# A nanobody against a gammaproteobacterial NUDIX protein

The target was a NUDIX domain-containing protein from Gammaproteobacteria, and the sequence used may be just one domain of it. The site was a largely hydrophobic surface of strands, bordered by loops carrying aromatic and charged side chains. All structures and binding outcomes here came from computation rather than experiment.

Target sequence: MSSAEVLASVDIVALRLNPGHGLELLLIRRAQAPFAGQWALPGVLVNGRSADHSLDDAAVRALRDKARLEPAYLEQVATVGNAVRDPRGWSLSVFYLVLV

Starting nanobody (VHH): QVQLQESGGGLVQPGGSLRLSCTASESNGRILFMGWYRQISGKERELVARILTVSPLTDYSDSVKGRFTITRDNTKNTVYLQMNSLKRGDTAVYYCNALVFQFGIVPDIWGQGTQVTVSS

Modelled complex:
Amino acid sequence: MSSAEVLASVDIVALRLNPGHGLELLLIRRAQAPFAGQWALPGVLVNGRSADHSLDDAAVRALRDKARLEPAYLEQVATVGNAVRDPRGWSLSVFYLVLV
Amino acid sequence: QVQLQESGGGLVQPGGSLRLSCTASESNGRILFMGWYRQISGKERELVARILTVSPLTDYSDSVKGRFTITRDNTKNTVYLQMNSLKRGDTAVYYCNALVFQFGIVPDIWGQGTQVTVSS
Repeated sequence: MSSAEVLASVDIVALRLNPGHGLELLLIRRAQAPFAGQWALPGVLVNGRSADHSLDDAAVRALRDKARLEPAYLEQVATVGNAVRDPRGWSLSVFYLVLV
Repeated sequence: QVQLQESGGGLVQPGGSLRLSCTASESNGRILFMGWYRQISGKERELVARILTVSPLTDYSDSVKGRFTITRDNTKNTVYLQMNSLKRGDTAVYYCNALVFQFGIVPDIWGQGTQVTVSS
């Protein structure tokens, strides 16, 4: 049994507090199949070869690249991993709560 | 696919209280928010209250602040809406809503709705 191919990603629960009006969650719209036209969280695969020296780096990159935002606060809040969450096979995602 | 089971609606006099509950079925997805919207007759659905499941942050519409409280059962995917000091203007169909992260997307899941009627 090989465990060599586990996709790792971060996904961002990005919140903005709108005074007097509550929390706003950032979603992005997928442009490509599958699920074109549906809402998604900003997220990236971790790129340990060059772009990301840590999970925090991947989370900041996801927010910058997918939403053009800078976080004021970052916190890892969950990790989910299993064989069925991604059609490519076994994967995990680290979820970040981000205040912007 | 996540399904939502609502309960707790009914008829109540002004100043009274009701408690709504909503339970999400088990799924492989990650529930991000659960909460309640309402539809007053002739109007569009509006937020009432919601709670972030990854952190205990809550969000209320101004019209219910101080009167309604949303809570989550940490052992189950269940949220409760305690509605106190009910007014005739709170009469509406109340819908449970969940945002679920699954397969890289966030589908919007709705319950069937429960009627709350505030009348003397």

Numbering runs sequentially along each chain, without an antibody scheme. Each candidate was built on and compared with the working design, the best so far, which was initially the starting nanobody.

## The CDR3 tip and the leucine patch

The first candidate changed F to D at position 103, in CDR3. Its predicted affinity fell relative to the working design. F103 had rested against target F35 and R85, whereas aspartate kept only F35, and binder N28 lost target V84. A negative charge might seem suited to a nearby arginine, but no salt bridge formed, and the ring's broad surface was probably worth more.

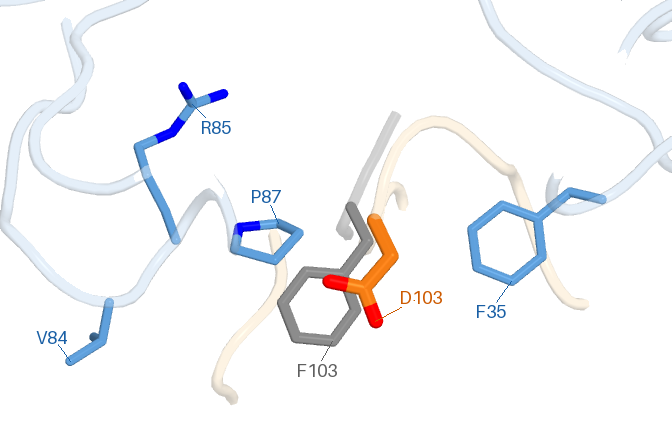
F to D at position 103 near target F35, V84, R85 and P87, with the old side chain gray, the new one orange and target residues blue. Only one of the repeated predictions is pictured each time, with dashes for its possible hydrogen bonds; the text goes by what most predictions agree on, which may be fewer bonds.

With Y in place of F at position 33, in CDR1, predicted binding deteriorated sharply. F33 had lain against target L15 and L25, and the tyrosine variant could not be placed reliably on the target. Tyrosine adds only a hydroxyl, so these leucines plausibly offered it neither room nor a hydrogen-bond partner.

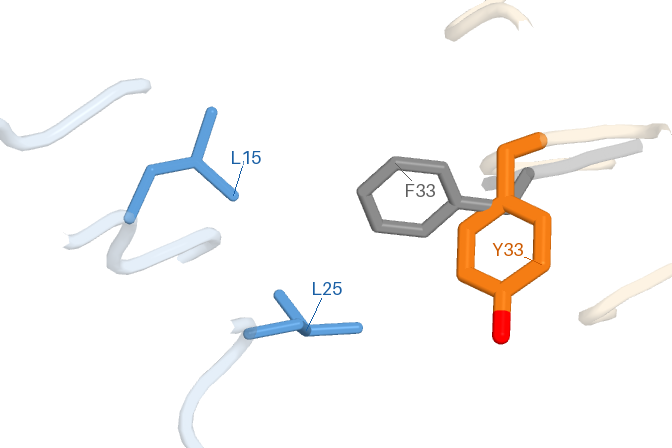
F to Y at position 33 beside target L15 and L25.

Combining F to Y at position 33 with V to M at position 106 gave a large predicted regression. V106 had touched target L27, A40 and L41, with a backbone hydrogen bond to W39. No dependable binding pose emerged. Since Y33 alone had done the same, this said little about methionine.

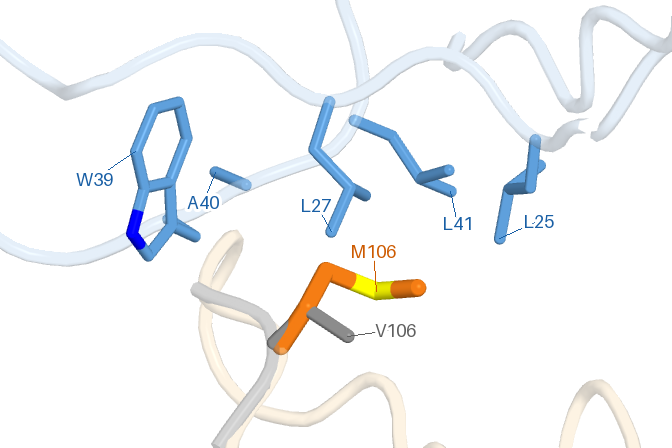
V to M at position 106 among target L25, L27, W39, A40 and L41.

A candidate with F to T at position 33 and F to M at position 101 seemingly had lower affinity in the model. Methionine retained the ring's contacts with target D11, L41 and F95, but the small, polar threonine made no lasting contact. The vacated leucine patch was the likelier cause, though neither substitution was tried alone.

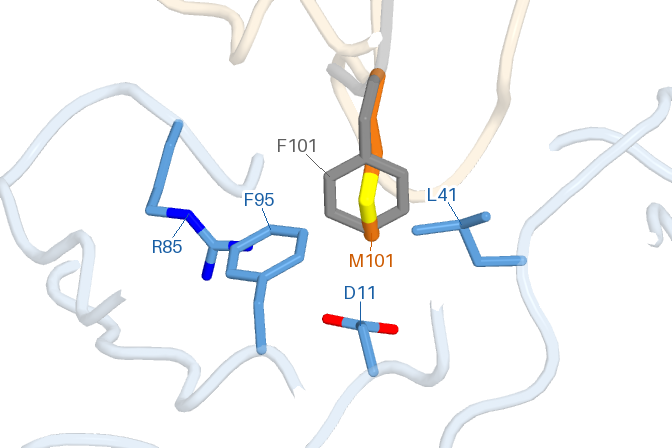
F to M at position 101 near target D11, L41, R85 and F95.

Changing F to I at position 33 and R to H at position 50 made a far poorer predicted binder, with no trustworthy placement. Isoleucine is hydrophobic but lacks a flat ring to lay on target L15 and L25. Histidine is shorter than the arginine that had hydrogen-bonded to the backbone of target L23. Either difference could have mattered.

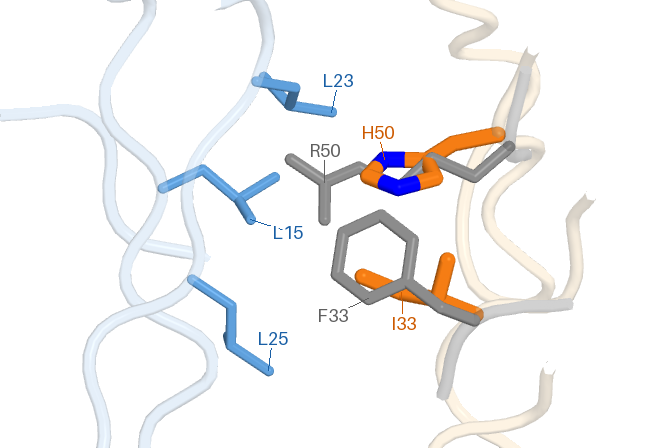
F to I at position 33 and R to H at position 50 near target L15, L23 and L25.

For F to Y at position 33 together with F to D at position 103, predicted affinity fell steeply. Both substitutions had been unfavorable separately. As with Y33 alone, the pose was too uncertain to show what became of the contacts.

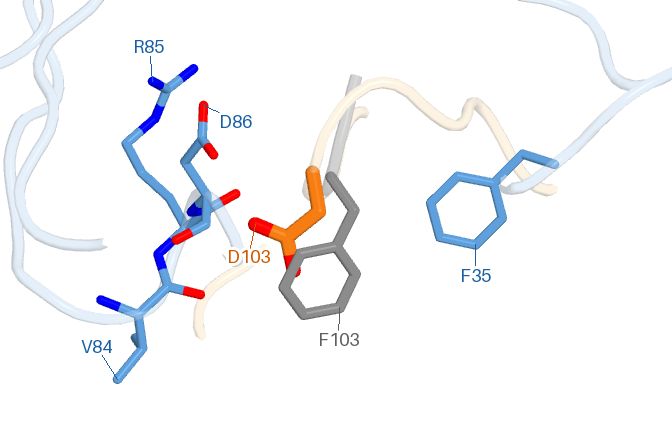
F to D at position 103, with the variant laid onto the earlier design's pose, near target F35, V84, R85 and D86.

## CDR2 and the strand pairing with CDR3

After V to F at position 54 and F to L at position 103, computed binding worsened. F54 added target V13 to the valine's contact with V77, L103 kept target F35 and R85, and binder L52 reached target L97. However, binder N28 and R30 lost target V84 and F95, respectively. The gains in CDR2 may have come at the expense of CDR1.

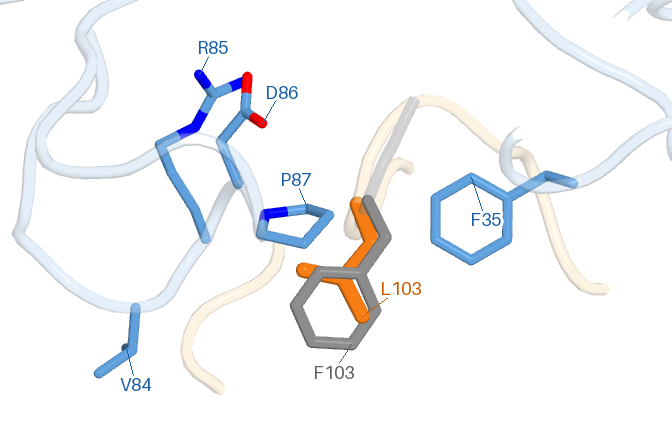
F to L at position 103 near target F35, R85, D86 and P87.

I to V at position 105 with V to I at position 106 was a predicted step back. Position 105 still touched target F35 and Q38, while position 106 kept target L27, A40 and L41 and the backbone bond to W39. The unchanged contacts did not explain the decline.

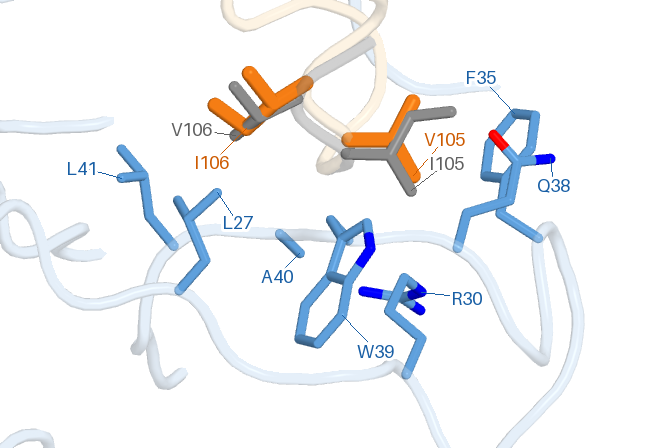
I to V at position 105 and V to I at position 106 near target L27, F35, Q38, W39, A40 and L41.

The candidate carrying L to Y at position 52 and I to V at position 105 appeared weaker in the prediction. L52 had only grazed target V13, L15 and L97, whereas tyrosine pressed against L15 and L23 and hydrogen-bonded to the L23 backbone. V105 kept its partners and binder V106 gained target W39, but binder F33 lost target L25. Tyrosine may have crowded F33, although the smaller residue at 105 could also have contributed.

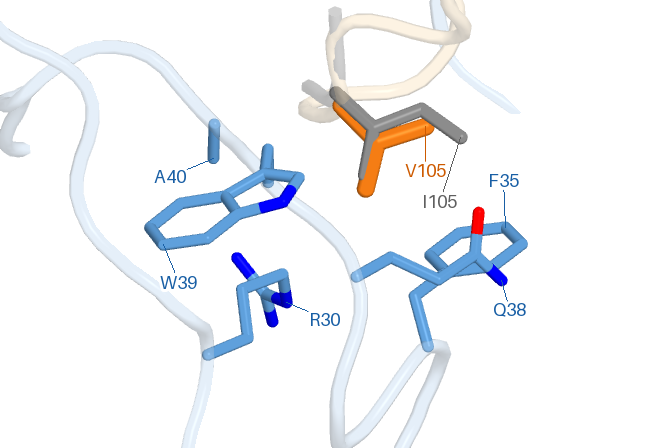
I to V at position 105 near target R30, F35, Q38, W39 and A40.

R to M at position 30 and I to W at position 105 made a roughly equivalent predicted binder. Methionine kept target F95 and added A78 and V80, while tryptophan retained target F35 and Q38. Binder F103 also reached target R88, and the backbone of binder G104 hydrogen-bonded to target R30. The added contacts brought no net benefit, so the starting nanobody remained the working design.

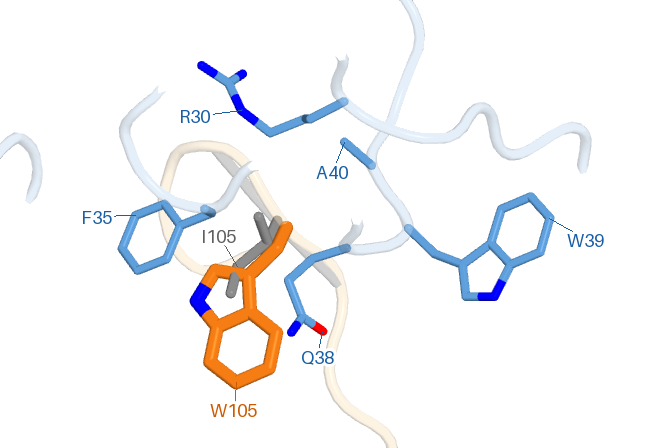
I to W at position 105 near target R30, F35, Q38, W39 and A40.

## CDR1 and the CDR3 loop

For L to I at position 32 with P to Q at position 107, predicted affinity rose greatly, and this candidate became the working design. Position 32 shifted from target L41 to V13. Binder N28 gained a backbone hydrogen bond to target N82, binder R30 reached target V80, and binder F33 reached target L23. Neither residue at 107 held a steady contact. The branched isoleucine may have reseated CDR1, or removing proline may have relaxed CDR3; the two effects were not separated.

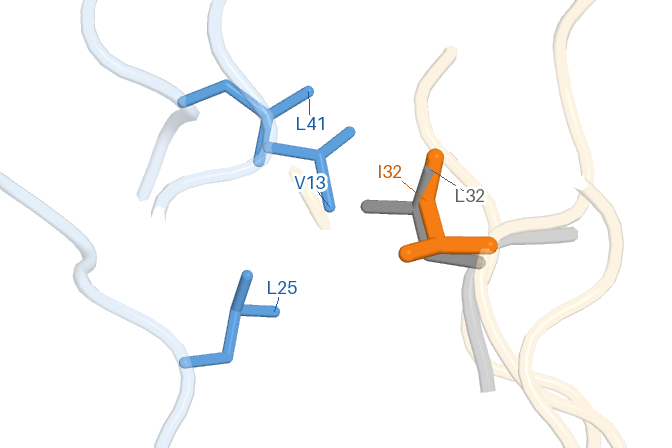
L to I at position 32 near target V13, L25 and L41.

With V to I at position 106 on this new background, predicted binding held about steady, and the substitution was not kept. Isoleucine preserved the valine's contacts and backbone bond and also leaned on target W39, while binder F33 traded target L23 for L15. This tolerance hinted that V105 had been the liability in their earlier pairing, though the background differed.

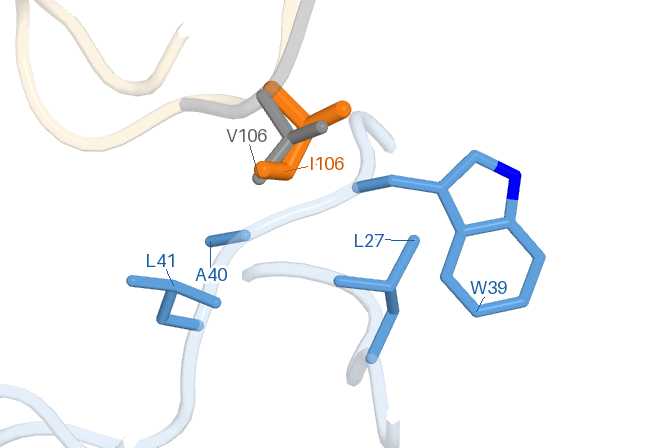
V to I at position 106 beside target L27, W39, A40 and L41.

G to N at position 29 with F to L at position 101 was a predicted regression. G29 had brushed target V80, and asparagine found no stable partner. L101 kept target L41 and F95 but lost D11 and A40. Binder I105 reached target R30, yet the backbone hydrogen bonds from binder N28 to target N82 and from binder F103 to target R85 disappeared. Leucine perhaps underfilled the ring's space, or CDR1 needed glycine's flexibility.

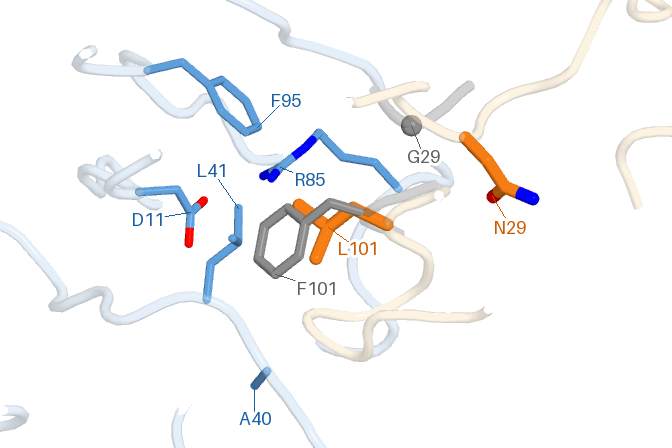
F to L at position 101 and G to N at position 29, with target D11, A40, L41, R85 and F95.

With F to Y at position 101 and G to E at position 104, modelled affinity seemed about the same, and neither was adopted. Tyrosine kept the ring's contacts and hydrogen-bonded to target D11, a polar partner of the kind position 33 lacked. G104 had made only glancing contact, whereas glutamate formed a salt bridge with target R85 and a backbone hydrogen bond to target R30. It also sat near the negative target D11 and D86, whose repulsion may have cancelled the gains.

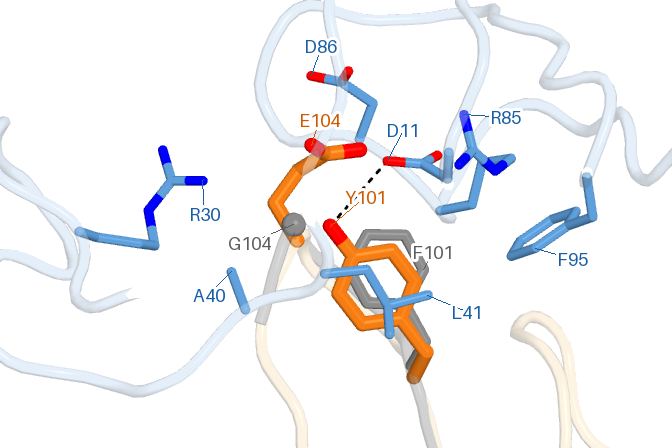
F to Y at position 101 and G to E at position 104 near target D11, R30, L41, R85, D86 and F95.

D to G at position 59 and F to Y at position 103 made a poorer predicted binder. Glycine left only a faint touch where aspartate had rested on target L23. Y103 kept target F35, R85 and P87 and added D86, but lost the backbone bond to R85. Binder F33 regained target L15, while binder N28 lost its bond to target N82. Loosening at either edge could account for the result.

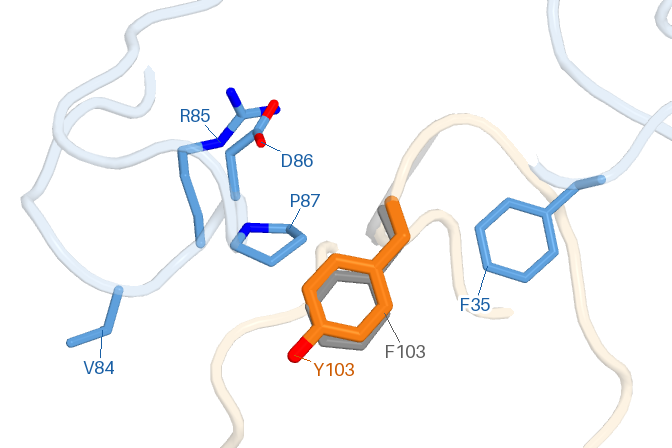
F to Y at position 103 near target F35, V84, R85, D86 and P87.

For G to E at position 29 with I to T at position 105, predicted affinity dropped. Glutamate made no steady contact, and threonine still met target F35 and Q38. Binder N28 lost its bond to target N82, and binder R30 lost target V80. Both replacements of G29 thus coincided with a disturbed CDR1, although shrinking position 105 had also accompanied declines before.

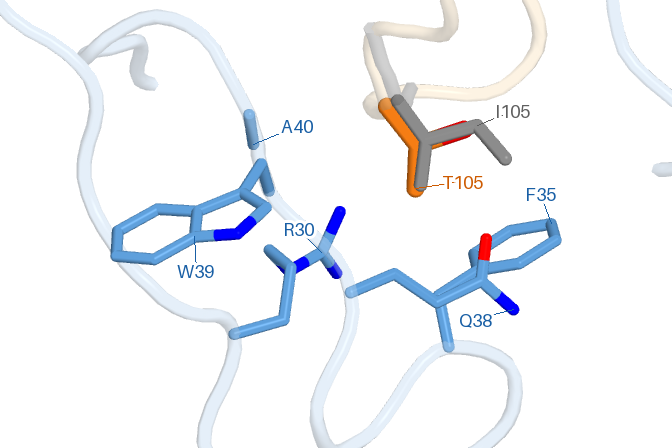
I to T at position 105 near target R30, F35, Q38, W39 and A40.

With R to L at position 30, predicted binding improved, and this became the working design. Arginine had touched target V80 and F95, and leucine kept only F95. Binder I32 moved from target V13 to L25 and L41, and binder F33 regained target L15. Removing a charge from this hydrophobic surface probably helped, as may the repacking nearby. Methionine had brought no net gain here, but alongside W105 and on an earlier background.

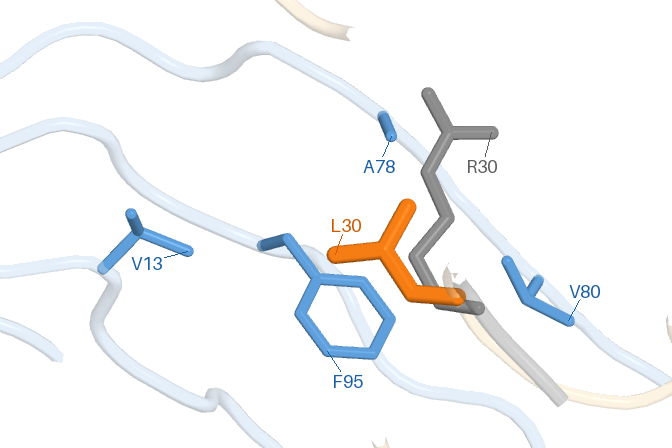
R to L at position 30 near target V13, A78, V80 and F95.

## The whole interface

The best design overall carried R to L at position 30, L to I at position 32 and P to Q at position 107. It was predicted to bind far better than the starting nanobody, with a confidently modelled interface.

Final sequence: QVQLQESGGGLVQPGGSLRLSCTASESNGLIIFMGWYRQISGKERELVARILTVSPLTDYSDSVKGRFTITRDNTKNTVYLQMNSLKRGDTAVYYCNALVFQFGIVQDIWGQGTQVTVSS

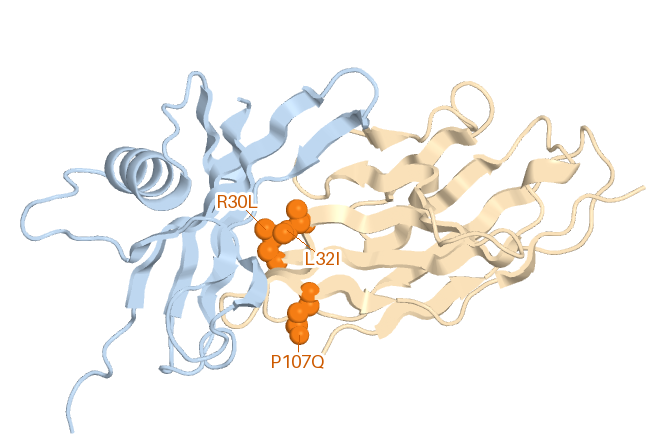
The final complex, with the target pale blue, the binder pale orange and the side chains that differ from the start as orange spheres.

The predictions favored a hydrophobic CDR1 over the target's strands: L30 on target F95, I32 on target L25 and L41 (introduced together with Q107), and F33 on target L15 and L25. Binder N28 held target N82 and V84. In CDR2, L52 and V54 covered target L15, L97 and V77, while R50 and D59 hydrogen-bonded to the backbone of target L23.

In CDR3, they favored an aromatic ring at 101 by target D11, L41 and F95, and phenylalanine at 103 against target F35 and R85. A large hydrophobic residue suited 105, next to target F35 and Q38, and valine or isoleucine suited 106, whose backbone paired with target W39.

The clearest things to avoid, by prediction, were tyrosine at 33 and aspartate at 103. Other replacements of F33, replacing G29, shrinking 59, 101 or 105, and enlarging 52 or 54 were also disfavored, though only in paired substitutions.